Client: The target is a PilZ domain-containing protein from unclassified Candidatus Omnitrophota.

Target sequence: MEERRKFVRLDTRLQMQCTVLPTGTTKATVSKDIGGGGICLFSDKPLTAGTRVQVAMKLPDKEQPVNFVGEVVGCDQYEVIGKAERQHSIEAGVRFVEISPQDRDAVMQYVILQMKSPGP

Starting nanobody, numbered sequentially along the chain: QVQLQESGGGLVQAGGSLRLSCAASGRTSSLVAMGWFRQAPGKEREFVAAVYWLSKYTYYADSVKGRFTISRDNAKNTVFLQMNSLKPEDTAVYYCAGQTWNEELYNPENYDYWGKGTQVTVSS

Folding the sequences together gives this model.
């Protein structure tokens, strides 16, 4: 559902490390989607809106990871179907707060190129 | 490639102060965090302090909180460790380290680049 027509989301699984600030707790995860103003990532715990995170994210055609500071804007929690033990899938929306111009350009170029190369 | 060079070590009396510097060169845009570790003879290398490159949040080992301050020079790729109220047990070789893929900051195995170290000796 698109409530903001200014932002297009690219459904993609990019490897990342997410560090919750200020505690410094770091977890490996993957993106769910990325767009011009932020990303959605999977989390193993709910993250409170307003929480700051430091993220390193791998782009397929970039040798070095991109780095940014983000802010959690919200979380959605879902139960994992078919598990004998109760499990949750948690998706956190993260807006970009601070990113170097070089890394911002790399993210935007990746999104634009994937959108101009329409998938199946 | 990132190269790290420490400076500022030396001999100081207990209660004194020293300021260590670590200059980073090369592809420094890949750095996520920089930290300081220290190693006394016969002991394992231990975490002292770290700072995230972009967010500038700082973290300290309990043994140095309130006495040491890590900071980053905004204009240069340099990180400082201001060491105040030094004690003989602070005597060690101090190493600057750089992390390019954010992992837990206290674990030396998570750092990709290391300086050669600078000796700090605190006399009683």
């Amino acid at each position: 559902m698109e409530e903001r027509r200014k932002f297009v989301r690219l459904d993609t699984r990019l490897q990342m490390q997410c560090t919750v600030l200020p505690t410094g707790t770091t977890k490996a995860t993957v993106s769910k989607d990325i767009g011009g103003g932020g990303i959605c990532l999977f989390s193993d715990k709910p993250l409170t809106a307003g929480t700051r995170v430091q993220v390193a994210m791998k782009l397929p055609d970039k040798e070095q990871p991109v780095n940014f500071v983000g802010e959690v804007v919200g979380c959605d929690q879902y139960e994992v179907i078919g598990k004998a033990e109760r499990q949750h899938s948690i998706e956190a929306g993260v807006r970009f707060v601070e990113i170097s111009p070089q890394d911002r350009d790399a993210v935007m170029q990746y999104v634009i190129l994937q959108m101009k190369s329409p998938g199946p | 490639q990132v190269q790290l060079q420490e400076s500022g070590g030396g001999l100081v009396q207990a209660g004194g102060s020293l300021r260590l510097s670590c200059a980073a060169s090369g592809r420094t845009s890949s750095l996520v965090a920089m930290g300081w570790f220290r190693q006394a003879p016969g002991k394992e290398r231990e975490f002292v302090a770290a700072v995230y490159w972009l967010s500038k949040y700082t973290y300290y080992a309990d043994s140095v909180k309130g006495r040491f301050t890590i900071s980053r020079d905004n204009a240069k790729n340099t990180v400082f460790l201001q060491m105040n109220s030094l004690k003989p047990e602070d005597t060690a070789v101090y190493y600057c380290a750089g992390q390019t893929w954010n992992e837990e900051l206290y674990n030396p195995e998570n750092y990709d680049y290391w300086g050669k170290g600078t000796q700090v000796t605190v006399s009683s």

Consultant: All structures and effects described here come from computation, and none from experiment.

Client: What does Val32Arg do, in the nanobody's CDR1?

Consultant: The modelled interface deteriorates sharply. Val32 only grazes the target's Gln54 and Asn67, yet the mutant has no reliable binding pose. A long, charged side chain may be hard to accommodate there. The starting design remains the current lead.

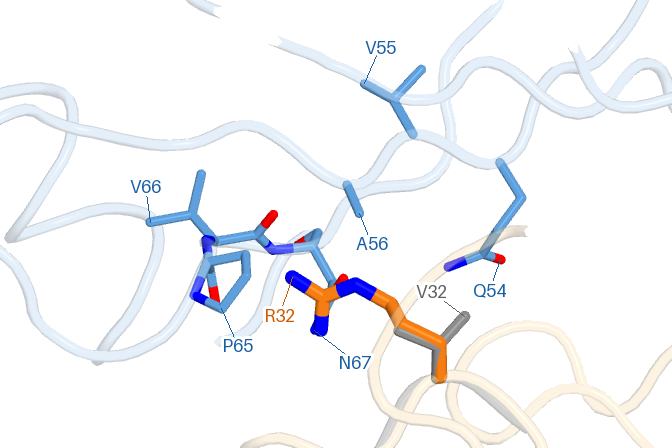
Val32Arg laid onto the earlier pose, with the old side chain gray, the new one orange and target residues, including Gln54 and Asn67, blue. Dashes in these pictures mark polar contacts in a single prediction; the text counts only contacts that most of the models share.

Client: And the opposite charge, Val32Glu?

Consultant: Predicted affinity falls steeply here too, with no dependable pose. Since both charges fare badly, I infer that this position prefers something small and nonpolar. Valine stays.

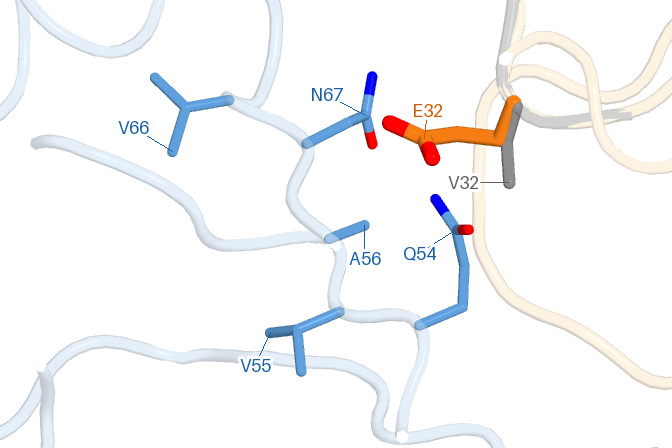
Val32Glu laid onto the earlier pose near the target's Gln54, Ala56 and Asn67.

Client: How about Glu103Asp, in CDR3?

Consultant: This mutant is expected to be a stronger binder and becomes the current lead. Aspartate keeps glutamate's hydrogen bond to the target's Gln17, while the neighboring binder residue, Asn102, loses its packing on Gln17 and its bond to that residue's backbone. The contacts don't explain the gain, though a shorter side chain may give up less freedom on binding.

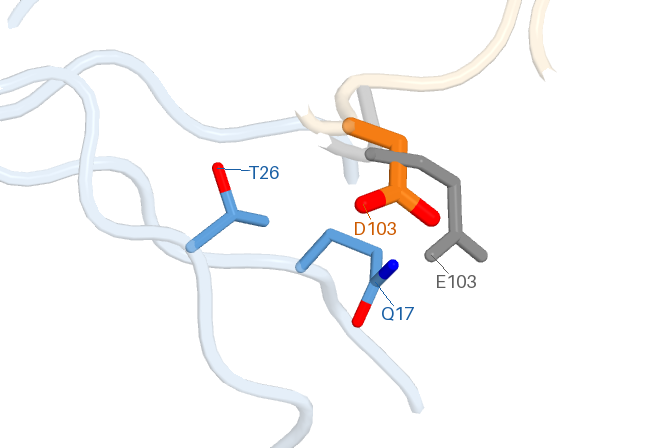
Glu103Asp beside the target's Gln17 and Thr26.

Client: What happens with Arg27Thr, in CDR1?

Consultant: Predicted affinity is essentially unchanged. Arg27 just brushes the target's Glu63, and threonine makes no lasting contact, while the binder's Trp101 picks up packing on the target's Met57. Despite their opposite charges, the arginine and glutamate seem to gain little from each other. The substitution is not kept.

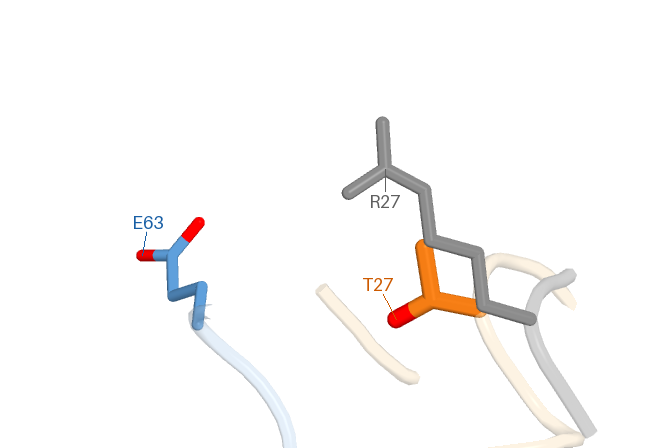
Arg27Thr with the target's Glu63.

Client: What about Asn102Thr, in CDR3?

Consultant: The modelled interface deteriorates severely. In the current lead, Asn102 hydrogen-bonds through its backbone to the target's Gln17, bonds to both the side chain and backbone of Gln54, and rests against Ala56. Threonine yields no convincing pose. Being short and branched, with no amide, it probably cannot reproduce the bonds to that target strand.

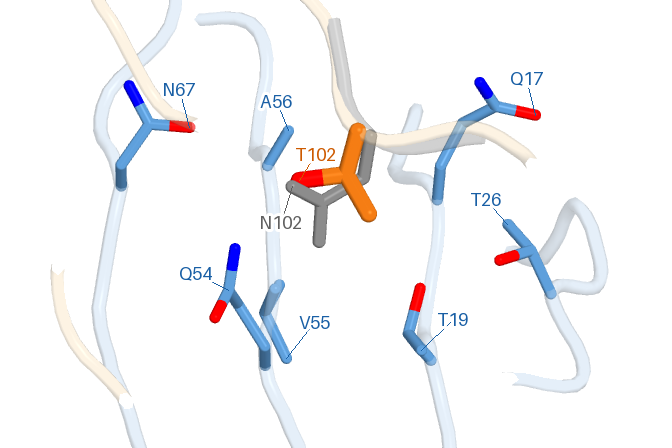
Asn102Thr among the target's Gln17, Thr19, Gln54 and Ala56.

Client: And next door, Trp101Ile?

Consultant: That is expected to be a much weaker binder. Trp101 lies against the target's Met16, Gln17, Ala56, Lys58 and Pro65, and with isoleucine the complex cannot be placed reliably. Hydrophobic character alone appears insufficient; the broad, flat indole is probably needed to span this patch.

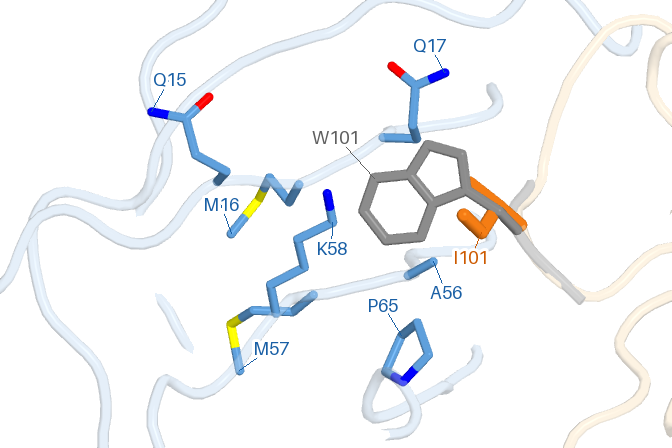
Trp101Ile laid onto the earlier pose by the target's Met16, Gln17, Ala56, Lys58 and Pro65.

Client: What does Arg27Tyr give?

Consultant: Predicted affinity rises, so the current lead now carries Arg27Tyr/Glu103Asp. Arginine's glancing contact with the target's Glu63 gives way to an equally light one between tyrosine and Gln64, which is too little to explain the improvement. Removing the charge is unlikely to be the whole reason, since threonine does that without benefit.

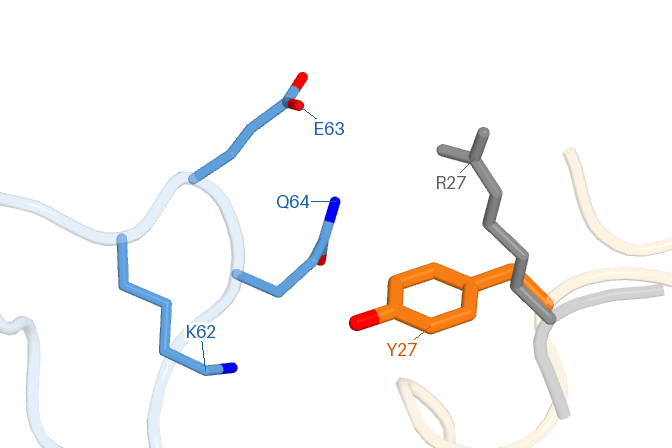
Arg27Tyr near the target's Lys62, Glu63 and Gln64.

Client: How does Asn102Thr fare on this new background?

Consultant: Once more, predicted affinity drops a long way. Here Asn102 also hydrogen-bonds to the target's Thr19 and packs against Gln54, alongside its earlier contacts, and threonine again leaves no trustworthy pose. Seeing this on both backgrounds suggests that the polar network around position 102 is central to the interface.

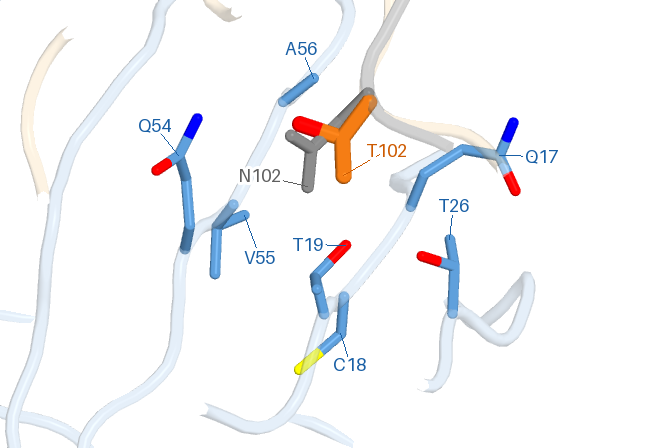
Asn102Thr on the Tyr27 background, with the target's Gln17, Thr19, Gln54 and Ala56.

Client: Turning to CDR2, what about Ser55Asp?

Consultant: The modelled interface deteriorates greatly. Ser55 hydrogen-bonds to the target's Gln54, whereas the aspartate mutant settles into no clear pose. A small hydroxyl can donate or accept a hydrogen bond, while a carboxylate is bulkier, only accepts, and is costly to strip of water. Any of those differences could matter, and serine stays.

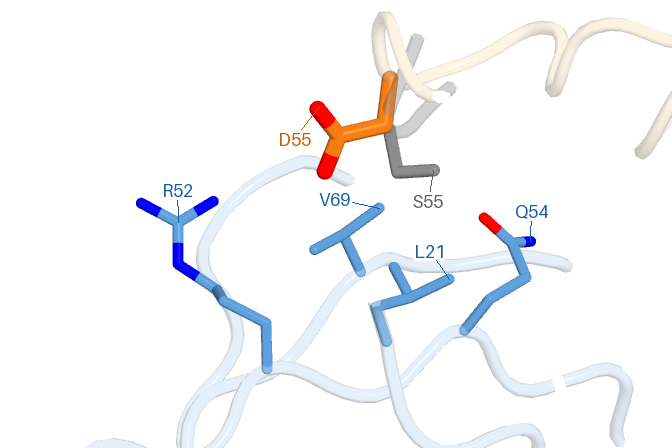
Ser55Asp near the target's Leu21, Arg52, Gln54 and Val69.

Client: And Tyr59Arg?

Consultant: It is expected to be a weaker binder. Tyr59, on the CDR2 side, lies along the target's Pro22, Thr23 and Gly24 and hydrogen-bonds to the Pro22 backbone. Arginine bonds to the Thr23 backbone instead but loses the packing, and the binder's Tyr57 takes over the bond to Pro22. Those bonds apparently do not make up for a ring lying against the loop, so Tyr59 is retained.

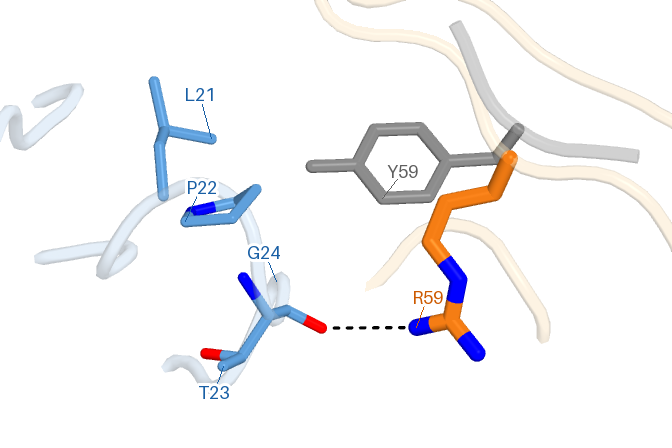
Tyr59Arg alongside the target's Pro22, Thr23 and Gly24.

Client: What is the effect of Tyr52Ser, in CDR2?

Consultant: Predicted affinity falls drastically. Tyr52 packs against the target's Thr19, Leu21 and Gln54, and no credible pose emerges with serine. A hydroxyl remains but the ring is gone, which probably leaves a gap over these residues.

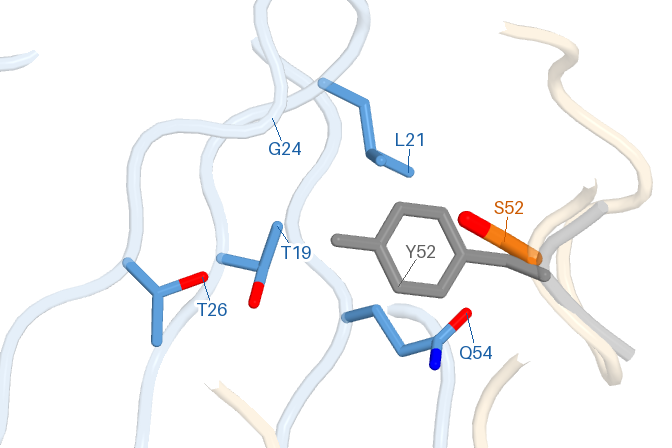
Tyr52Ser facing the target's Thr19, Leu21 and Gln54.

Client: And a larger ring, Tyr52Trp?

Consultant: The modelled interface deteriorates, though less than with serine. Tryptophan still meets the target's Thr19 and Gln54 but no longer Leu21. Together these mutants suggest that the site wants an aromatic ring, and that tyrosine's shape fits better than the wider indole. The current lead stands.

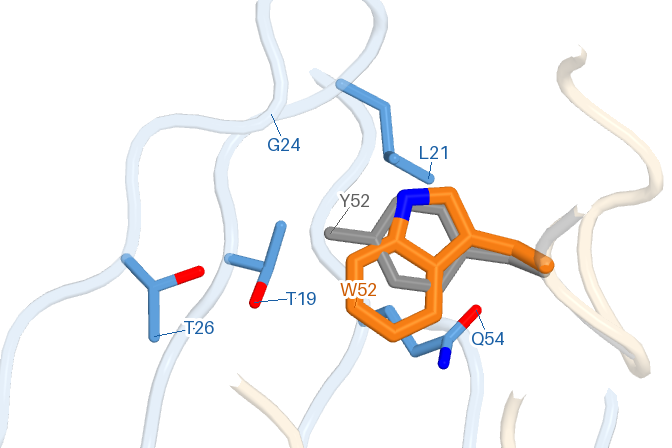
Tyr52Trp facing the target's Thr19, Leu21 and Gln54.

Client: How does Tyr57Arg do, further along CDR2?

Consultant: This mutant is expected to be a far weaker binder. Tyr57 sits on the target's Leu21 and Pro22, and arginine gives no well-defined pose. Leucine and proline offer a nonpolar surface that suits a ring, and a flexible, charged side chain is probably a poor cover for it.

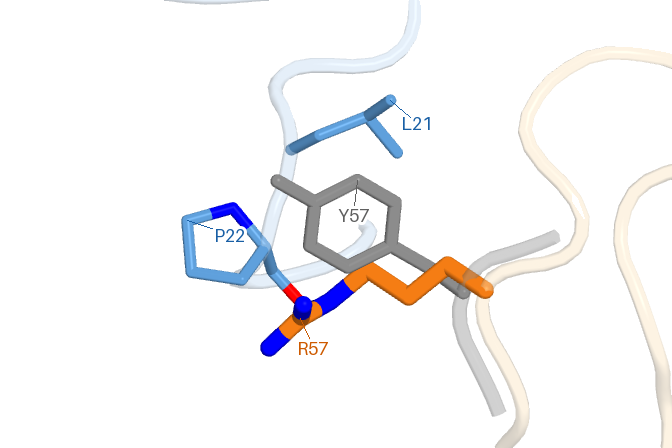
Tyr57Arg next to the target's Leu21 and Pro22.

Client: Back in CDR3, what about Asp103Tyr?

Consultant: Predicted affinity falls heavily. Asp103 hydrogen-bonds to the target's Gln17 and packs on Thr26, whereas tyrosine only skims them. The binder's Asn102 regains its packing and backbone bond with the target's Gln17 but loses its packing and side-chain bond with Gln54, and the binder's Val32 loses contact with the target's Asn67. The bulky ring seems to unsettle its neighbors as well as forfeiting a hydrogen bond, so aspartate stays.

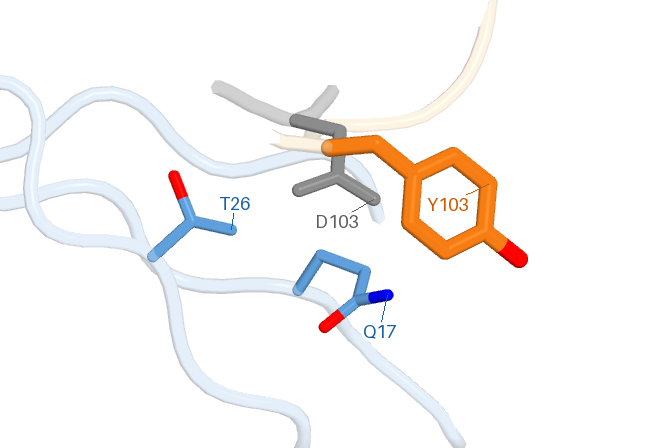
Asp103Tyr beside the target's Gln17 and Thr26.

Client: What comes of Tyr57Phe?

Consultant: The modelled interface deteriorates, although not as far as with arginine. Phenylalanine packs on the target's Leu21 and Pro22 just as tyrosine does, so the contacts leave the loss unexplained. The hydroxyl appears to contribute something even without a hydrogen bond to the target in the current lead, which keeps Tyr57.

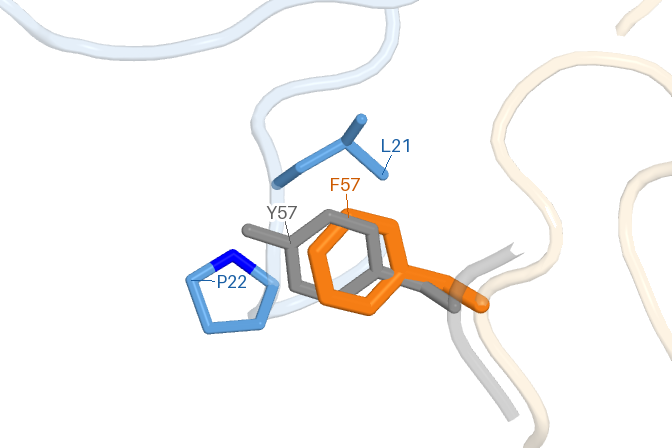
Tyr57Phe next to the target's Leu21 and Pro22.

Client: And Trp101His?

Consultant: Expect a much weaker binder. Tryptophan's spread of contacts, from the target's Met16 and Gln17 to Ala56, Lys58 and Pro65, gives way to an uncertain pose. Histidine is aromatic but smaller and more polar. Taken with isoleucine, it suggests that this patch needs a ring system that is both large and mostly nonpolar.

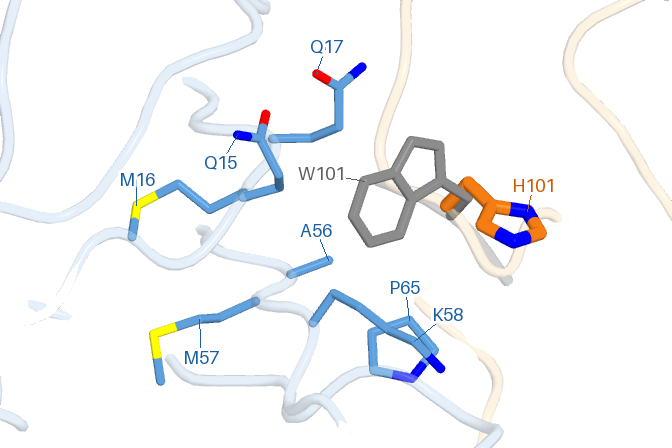
Trp101His laid onto the earlier pose by the target's Met16, Gln17, Ala56, Lys58 and Pro65.

Client: What does Asn102Gln do?

Consultant: Predicted affinity rises substantially, and this mutant becomes the current lead. Glutamine keeps asparagine's hydrogen bonds to the target's Gln17, Thr19 and Gln54, and its packing on Gln54 and Ala56. Elsewhere, the binder's Val32 and Tyr52 lose their contacts with the target's Asn67 and Leu21, respectively. New contacts therefore don't account for the gain. The extra methylene may let the amide reach the same partners with better geometry.

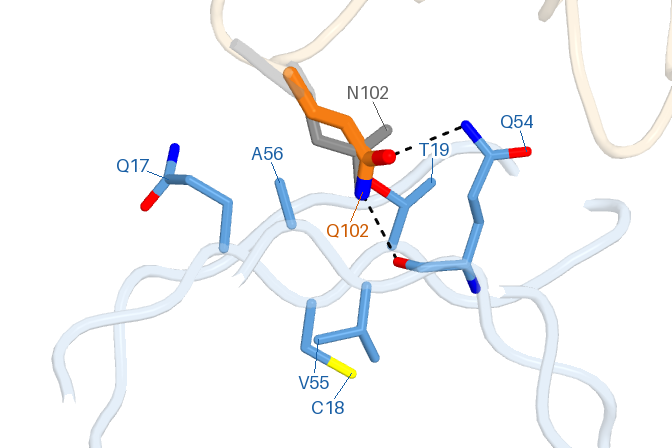
Asn102Gln among the target's Gln17, Thr19, Gln54 and Ala56.

Client: And from there, Gln102Asp?

Consultant: The modelled interface deteriorates dramatically. Glutamine's network with the target's Gln17, Thr19 and Gln54 is replaced by no reliable pose at all. Aspartate is about the size of asparagine, which is tolerated, so length alone is an unlikely cause. More probably the site needs a neutral amide, which can donate a hydrogen bond to the Gln54 backbone as a carboxylate cannot.

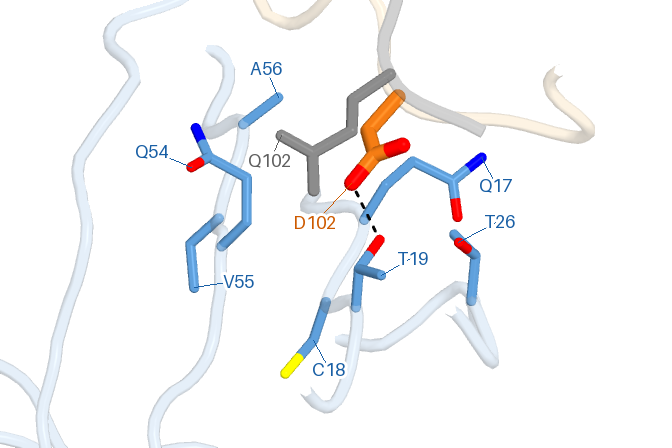
Gln102Asp among the target's Gln17, Thr19, Gln54 and Ala56.

Client: Which design comes out best overall?

Consultant: The one carrying Arg27Tyr/Asn102Gln/Glu103Asp. It has a confidently modelled interface and is expected to be a much stronger binder than the starting nanobody.

Its sequence: QVQLQESGGGLVQAGGSLRLSCAASGYTSSLVAMGWFRQAPGKEREFVAAVYWLSKYTYYADSVKGRFTISRDNAKNTVFLQMNSLKPEDTAVYYCAGQTWQDELYNPENYDYWGKGTQVTVSS

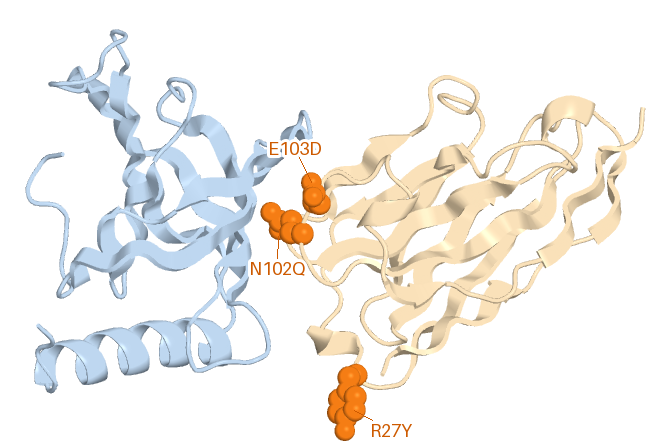
The whole final complex, with the target pale blue, the binder pale orange and the side chains that differ from the start as orange spheres.

Client: So what does this target want from a binder?

Consultant: The predictions favor a polar core flanked by aromatic rings. In the binder's CDR3, position 102 does best as glutamine, bonding to the target's Gln17, Thr19 and Gln54. Beside it, position 101 favors tryptophan over the target's Ala56, Lys58 and Pro65, and position 103 a short acidic side chain bonding to Gln17.

Around CDR2, they favor tyrosine at 52 against the target's Thr19 and Gln54, tyrosines at 57 and 59 along its Leu21 to Gly24 stretch, and serine at 55 bonding to Gln54. In CDR1, valine is preferred at 32 and tyrosine at 27, though the reason for the latter is unclear. The binder's Leu54 packs on the target's Asn67, Phe68, Val69 and Glu98, and the binder's Glu104 on Thr25 and Thr26, but neither is varied here, so their importance is untested.

The predictions argue against a charge at 32, aspartate at 55, threonine or aspartate at 102, a bulky ring at 103 and smaller side chains at 101. They also disfavor replacing the tyrosines at 52, 57 and 59, even with another aromatic residue at 52 or 57.